The target is a formylmethanofuran dehydrogenase subunit E domain-containing protein from Thermoproteota, possibly a single domain of it.

Target sequence: MSYLTFEDAVRFHGHIGPYLAIGYRAGTLARNVLKPRDIYDMYAEIHVPLKRPYTCIADGVQCSTSCTLGKLNIKLIDSNELSISFFCKSSNRKLVLRVKEFIIDEISRIGNLEKAAKYIMSLSPDELFDIANYLAST

Starting nanobody, numbered sequentially rather than by an antibody scheme: DVQLQESGGGLVQAGGSLRLSCAASGSTLSDYVVGWWRQAPGKEREFVARIVDENDTDLADSVKGRFTISIDSAENTLALQMNRLKPEDTAVYYCFAVTFRIYWGQGTQVTVSS

Computed backbone of the complex, before any changes:
Amino acid sequence: MSYLTFEDAVRFHGHIGPYLAIGYRAGTLARNVLKPRDIYDMYAEIHVPLKRPYTCIADGVQCSTSCTLGKLNIKLIDSNELSISFFCKSSNRKLVLRVKEFIIDEISRIGNLEKAAKYIMSLSPDELFDIANYLAST
Amino acid sequence: DVQLQESGGGLVQAGGSLRLSCAASGSTLSDYVVGWWRQAPGKEREFVARIVDENDTDLADSVKGRFTISIDSAENTLALQMNRLKPEDTAVYYCFAVTFRIYWGQGTQVTVSS
């Protein structure tokens, strides 16, 4: 099973951007942590203000996870925060990634969208997210 | 595309210094976010330092105050000045450059003896 690269995600999205990169990094981490069995095994919920550029996170998540609008395994939810939740059905596990506040400040300070995206892509997961991983109860 | 070549690694005693260099060809480093990662035997690759912009550098907590990262635009080279080296700094050091892909050098060995 082959997922899209970040270069592919840039072509899909139409340009490089830091929130595209955040979404791509979130989905890549979720794949590596949750290890879904197939492209239907995972859901994504994206909690962001429902406006650009924050909603661009969804394009990144779709490309890195194959959680897509057409498969109905991705959902965009209006929120005051920037967080992405992933749920893996086969393992009943949940991963919650919250974008650290200073990241938003750094994106604004850098200003240039290409440089900000490259910055995001250069971070370790712990620099980018507060990470919570747990077994979901039924 | 960019090609990256590290140099300057070697054996040094604890408390000593080394300067790593990464020469770039094919593209100008200022168009990239650039930096260094390292990998010690049996450990995962870890972040060391990065330059986002000429005046905008990040260093891992473990090397703050000891390492300095810089770019020489005229020479198109990235440098890592490593001072007060410790045995735990022993690793292969990789330079990187990021656009929509990550380009890596081949790595240079740094060994710090007690």

All structures and effects described here are model predictions, and none has been checked by experiment.

The first mutant, D31Y+V33E, alters two CDR1 residues that meet target K118, D31 through a backbone hydrogen bond and V33 through packing. Computed binding drops sharply, and the mutant cannot be placed reliably on the target. A buried charge at position 33 may be costly, though the substitutions are not separated. The starting design remains the parent, the design on which the next mutant is built.

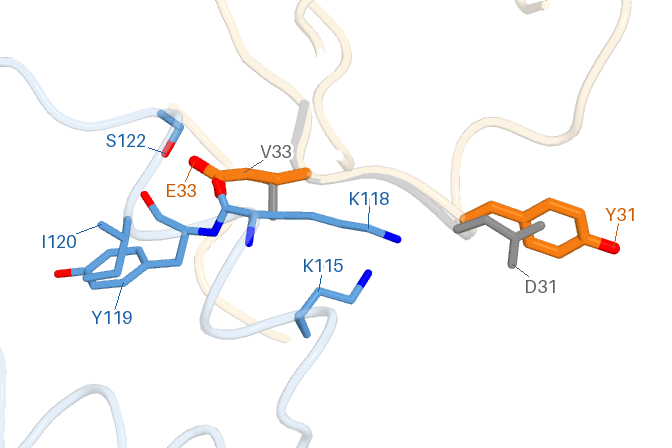
D31Y+V33E overlaid on the parent's pose near target K115, K118 and Y119, with old side chains gray, new ones orange and target residues blue. Each close-up shows one of several predicted models, with close polar atoms joined by dashes; some don't hold up in repeat predictions, and the text doesn't count them.

In S30D+D56F, S30 only grazes target K115, while D56 in CDR2 forms a salt bridge with target R109 but lies near the like charge of E106. Computed binding goes up, and this becomes the parent. D30 makes no lasting contact, whereas F56 lies against target R109 and I110. Binder R50 gains target Y119, and V52 loses K115. Replacing a charge that is both attracted and repelled with a ring that covers nonpolar surface plausibly drives the gain.

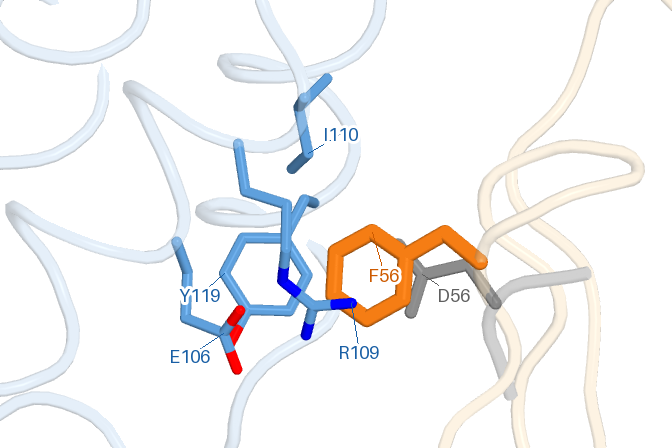
D56F beside target E106, R109, I110 and Y119.

T99A+F100Y changes CDR3, where T99 rests on target K118 and F100 on target E7, V10 and I16. The pair is predicted to be helpful and is carried forward. A99 just brushes K118, and Y100 keeps E7 and I16 but not V10. Tyrosine may suit this partly polar patch, but the reduced contacts do not explain the improvement.

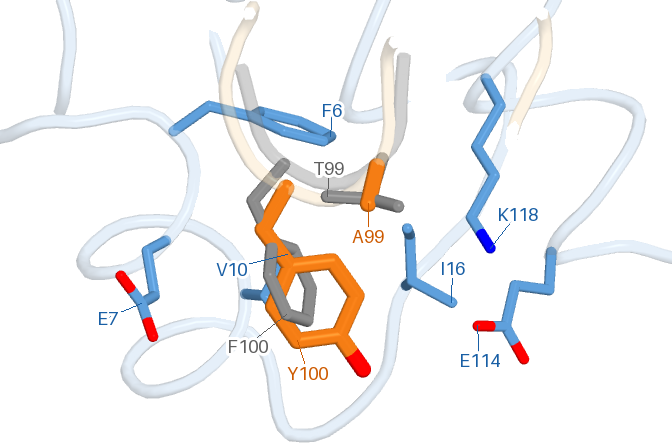
T99A+F100Y with target F6, E7, V10, I16 and K118.

Y100W enlarges the ring that touches target E7 and I16. Computed binding goes down, so tyrosine stays. W100 keeps both contacts and adds V10, so touching more residues is not sufficient. The indole may fit the site less comfortably.

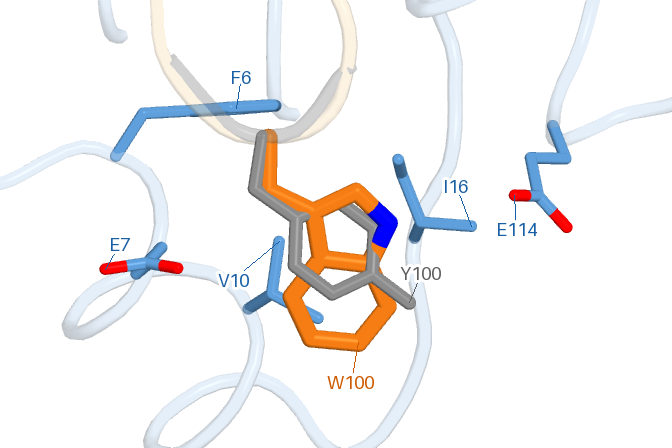
Y100W near target F6, E7, V10 and I16.

T57I+V98T pairs a CDR2 position that has no persistent target contact with a CDR3 valine lying against target M121 and S122. Computed binding rises, giving a new parent. I57 remains out of contact, and T98 keeps the valine's partners. Binder Y100 gains target F6, while binder F47 and F96 lose target E127 and S122, respectively. Threonine offers valine's shape with a hydroxyl that may suit the neighboring serine, but no new hydrogen bond appears and the cause is uncertain.

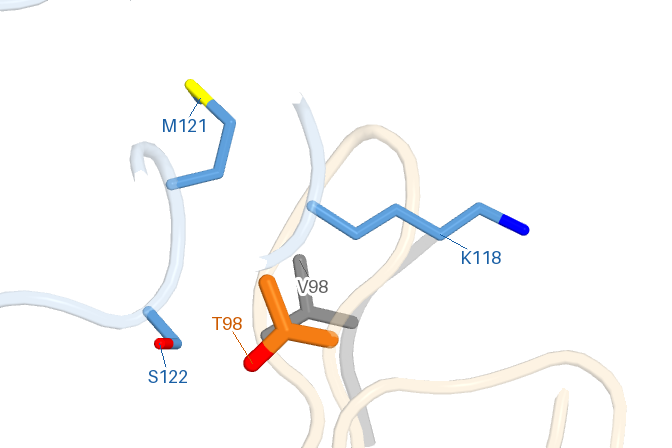
V98T beside target K118, M121 and S122.

In D53T+Y100F, D53 contacts target K115 and forms a salt bridge with it, and Y100 touches target F6, E7 and I16. The combination is predicted to be harmless but no improvement, and the parent is retained. T53 still touches K115 without the charge pairing, and F100 adds V10. The backbones of binder D30 and Y32 now hydrogen-bond to K115, and V33 reaches target Y119. These gains may offset the lost salt bridge.

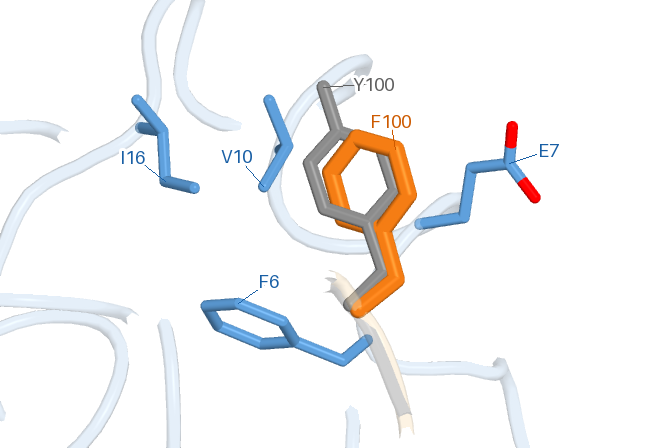
Y100F with target F6, E7, V10 and I16.

V33I+Y100L lengthens the valine against target K118 and removes the ring from the F6, E7 and I16 patch. This is predicted to be very harmful, and the parent stands. I33 additionally reaches target S122, and L100 keeps the tyrosine's partners. Binder R50 loses target Y119 and shifts its hydrogen bond from the S122 side chain to the backbone, while D53 loses its packing against K115. Crowding at position 33 or the loss of a flat ring at 100 could be responsible.

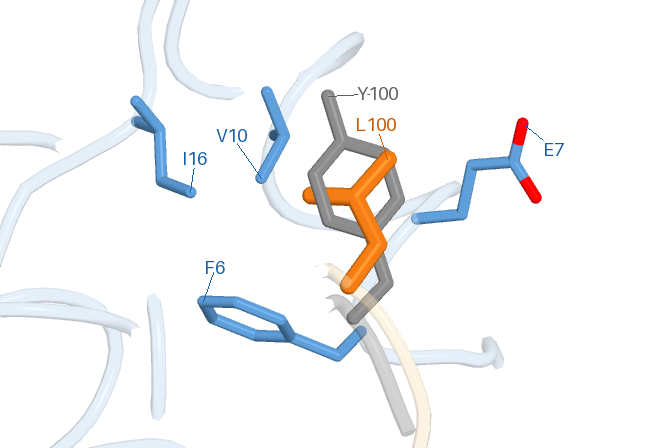
Y100L with target F6, E7, V10 and I16.

R50F+D58H replaces two charged CDR2 residues. R50 lies against target Y119, hydrogen-bonds to S122 and forms a salt bridge with E127, while D58 sits near the like-charged target E106. Computed binding falls steeply, and neither substitution is kept. No dependable binding arrangement emerges, probably because phenylalanine can supply neither of the arginine's polar interactions, although H58 may contribute.

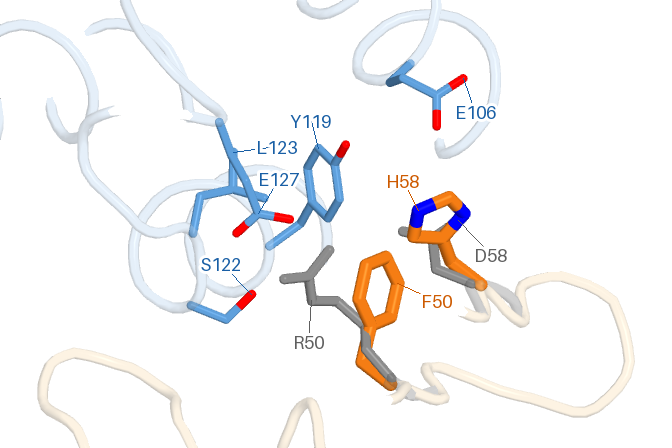
R50F+D58H overlaid on the parent's pose near target E106, Y119, S122 and E127.

Y100H again varies the residue against target F6, E7 and I16. The substitution is predicted to be harmful and is dropped. H100 keeps F6 and E7 but loses I16, and binder R50 gains a hydrogen bond to the target S122 backbone. The smaller, more polar ring probably covers the hydrophobic part of the patch less well.

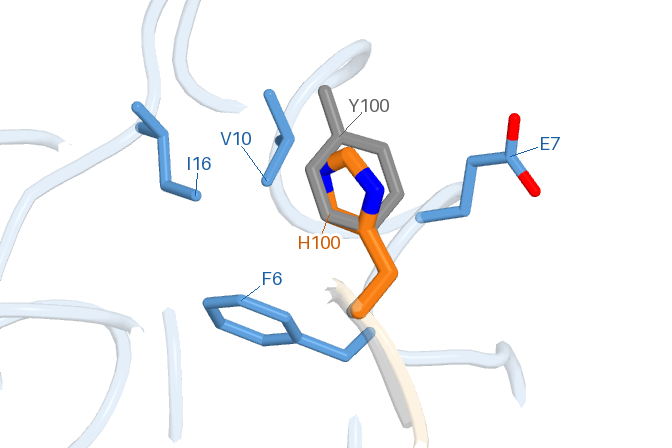
Y100H near target F6, E7, V10 and I16.

D58Q alone removes the negative charge next to target E106. Computed binding goes up, and the mutant becomes the parent. Q58 hydrogen-bonds to target E106 and Y119 and also rests against Y119. A longer, neutral amide can donate a hydrogen bond to the carboxylate that aspartate would repel, which likely explains the gain.

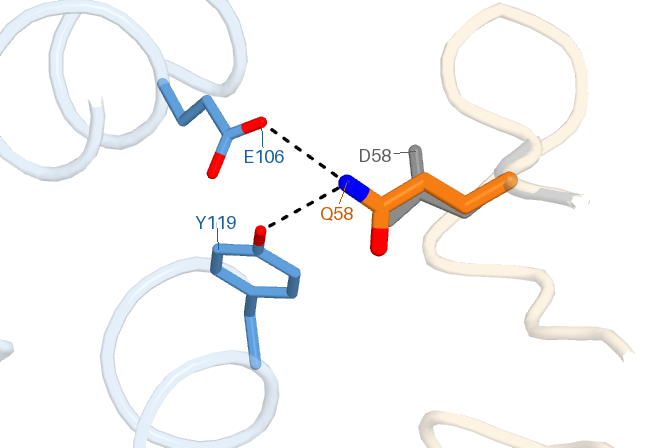
D58Q beside target E106 and Y119.

R50Y replaces the arginine that contacts target Y119, hydrogen-bonds to the S122 side chain and backbone, and pairs with E127. Computed binding goes down drastically, so R50 stays. The model finds no convincing placement for the mutant. As this is a single substitution, it points directly to the arginine's importance: a hydroxyl-bearing ring apparently cannot replace its charge and multiple hydrogen-bond donors.

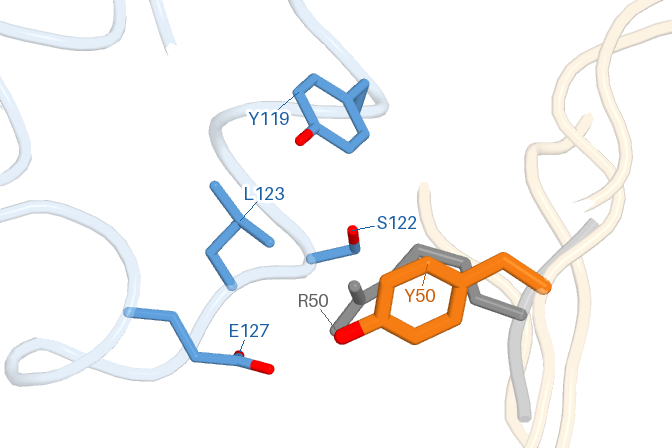
R50Y with target Y119, S122, L123 and E127.

In D31Y+F56Y, the D31 backbone bonds to target K118, and F56 by now touches target E106, R109, I110 and Y119. The pair is predicted to be harmful and is not retained. Y31 preserves the backbone bond and adds packing against K118. Y56 hydrogen-bonds to E106 and still touches R109, but leaves I110 and Y119. The new polar contact may not repay the lost nonpolar ones.

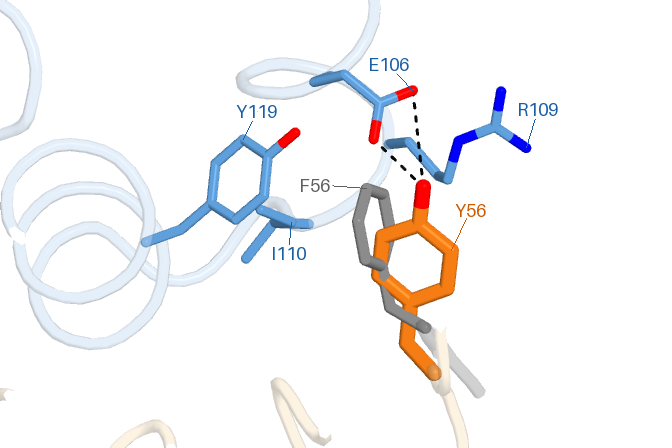
F56Y near target E106, R109, I110 and Y119.

T28S+N55T alters a CDR1 and a CDR2 residue, neither in regular contact with the target. Computed binding is essentially unchanged, and the parent is kept. The replacements also stay off the interface, consistent with their lack of effect.

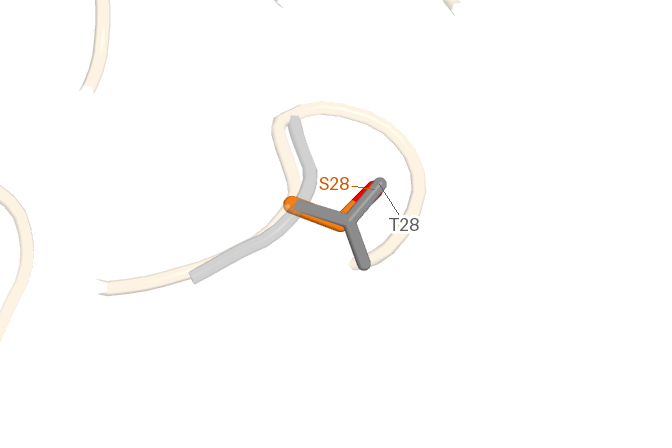
T28S, with no target residue close enough to draw.

R50K+F56L changes both the arginine engaging target Y119, S122 and E127 and the ring spanning target E106, R109, I110 and Y119. A large loss of binding is predicted, and the mutant is discarded. K50 retains only a hydrogen bond to S122, and L56 only R109 and I110. Binder D53 also loses target K115, and Q58 no longer rests against Y119. Positive charge alone seems insufficient at position 50, though the leucine may share responsibility.

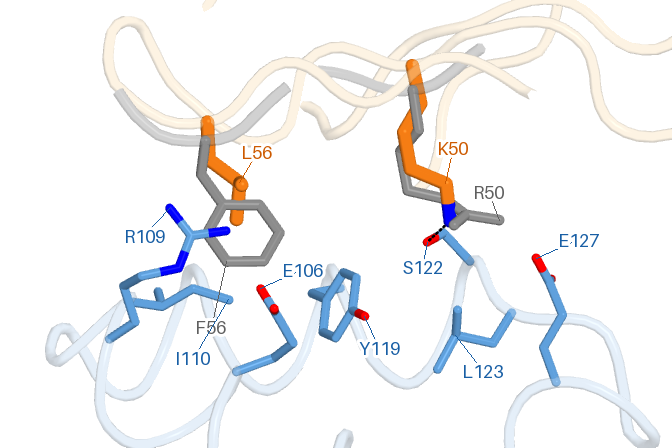
R50K+F56L among target E106, R109, I110, Y119, S122 and E127.

F56L+I102Y combines the same replacement of the ring with a change at I102, a CDR3 residue at the fringe of target M121. Computed binding goes down, leaving the parent in place. Y102 touches target S122 and hydrogen-bonds to its backbone, but L56 contacts only I110. Leucine's smaller footprint probably outweighs anything gained in CDR3.

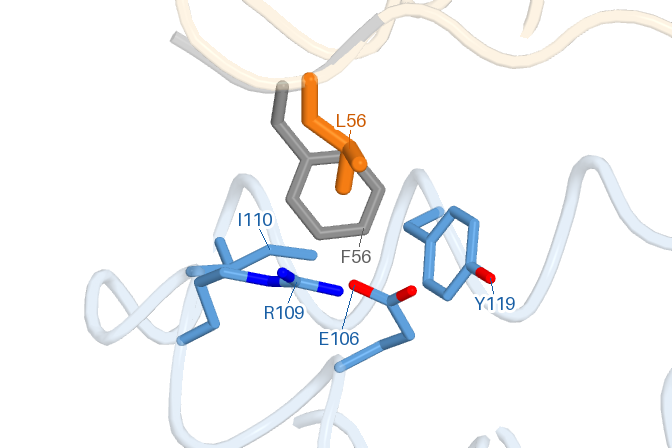
F56L near target E106, R109, I110 and Y119.

V52P+F56Y alters V52, which lies against target I110 and Y119, along with F56, which shares those partners. This mutant is predicted to be harmful and is set aside. P52 keeps the valine's contacts, while Y56 again gains a hydrogen bond to E106 and loses I110 and Y119. The repeated pattern suggests that the hydroxyl draws the ring off the nonpolar surface, although proline could also strain the loop.

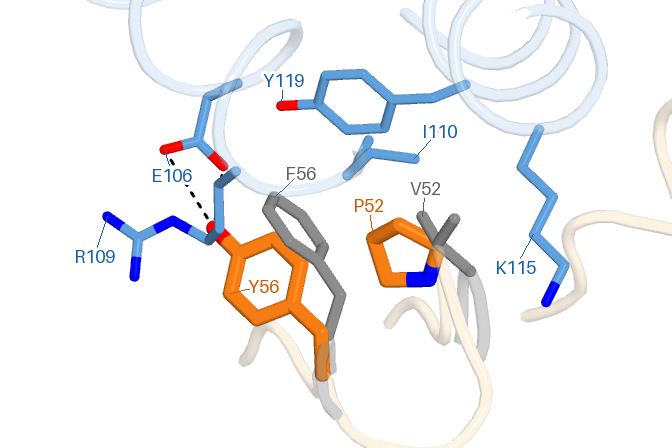
V52P+F56Y with target E106, R109, I110, K115 and Y119.

The best design overall carries S30D+D56F+T57I+D58Q+V98T+T99A+F100Y. Its computed binding is far better than the starting design's, and its interface is predicted with confidence.

Final sequence: DVQLQESGGGLVQAGGSLRLSCAASGSTLDDYVVGWWRQAPGKEREFVARIVDENFIQLADSVKGRFTISIDSAENTLALQMNRLKPEDTAVYYCFATAYRIYWGQGTQVTVSS

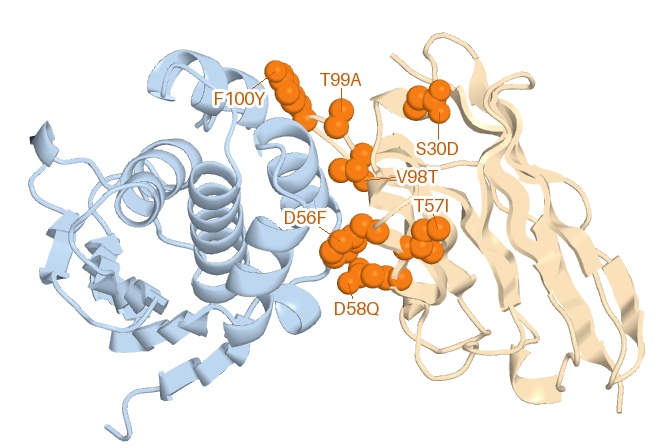
The final complex, with the target pale blue, the binder pale orange and side chains that differ from the start as orange spheres.

The predictions favor a binder that grips the largely helical target surface from E106 to E127 mainly through CDR2. Arginine at binder position 50 ties together target Y119, S122 and E127, and every mutant replacing it, even with lysine, is predicted to bind far worse. Position 56 favors phenylalanine across target E106, R109, I110 and Y119; mutants with tyrosine or leucine fare worse, though always alongside another substitution. Position 58 favors a neutral hydrogen-bonding amide over an acid next to target E106.

Around this core, binder V52 covers target I110 and Y119, D53 pairs with K115 but appears replaceable, and framework W37 rests on S124. Target K118 is met by the binder's D31 backbone and the small side chains of V33 and A99, and M121 and S122 by T98. Larger or charged residues at position 33 appear only in much poorer double mutants and warrant caution. At position 100, facing target F6, E7 and I16, the predictions favor tyrosine, or possibly phenylalanine, over tryptophan and histidine, with leucine also suspect.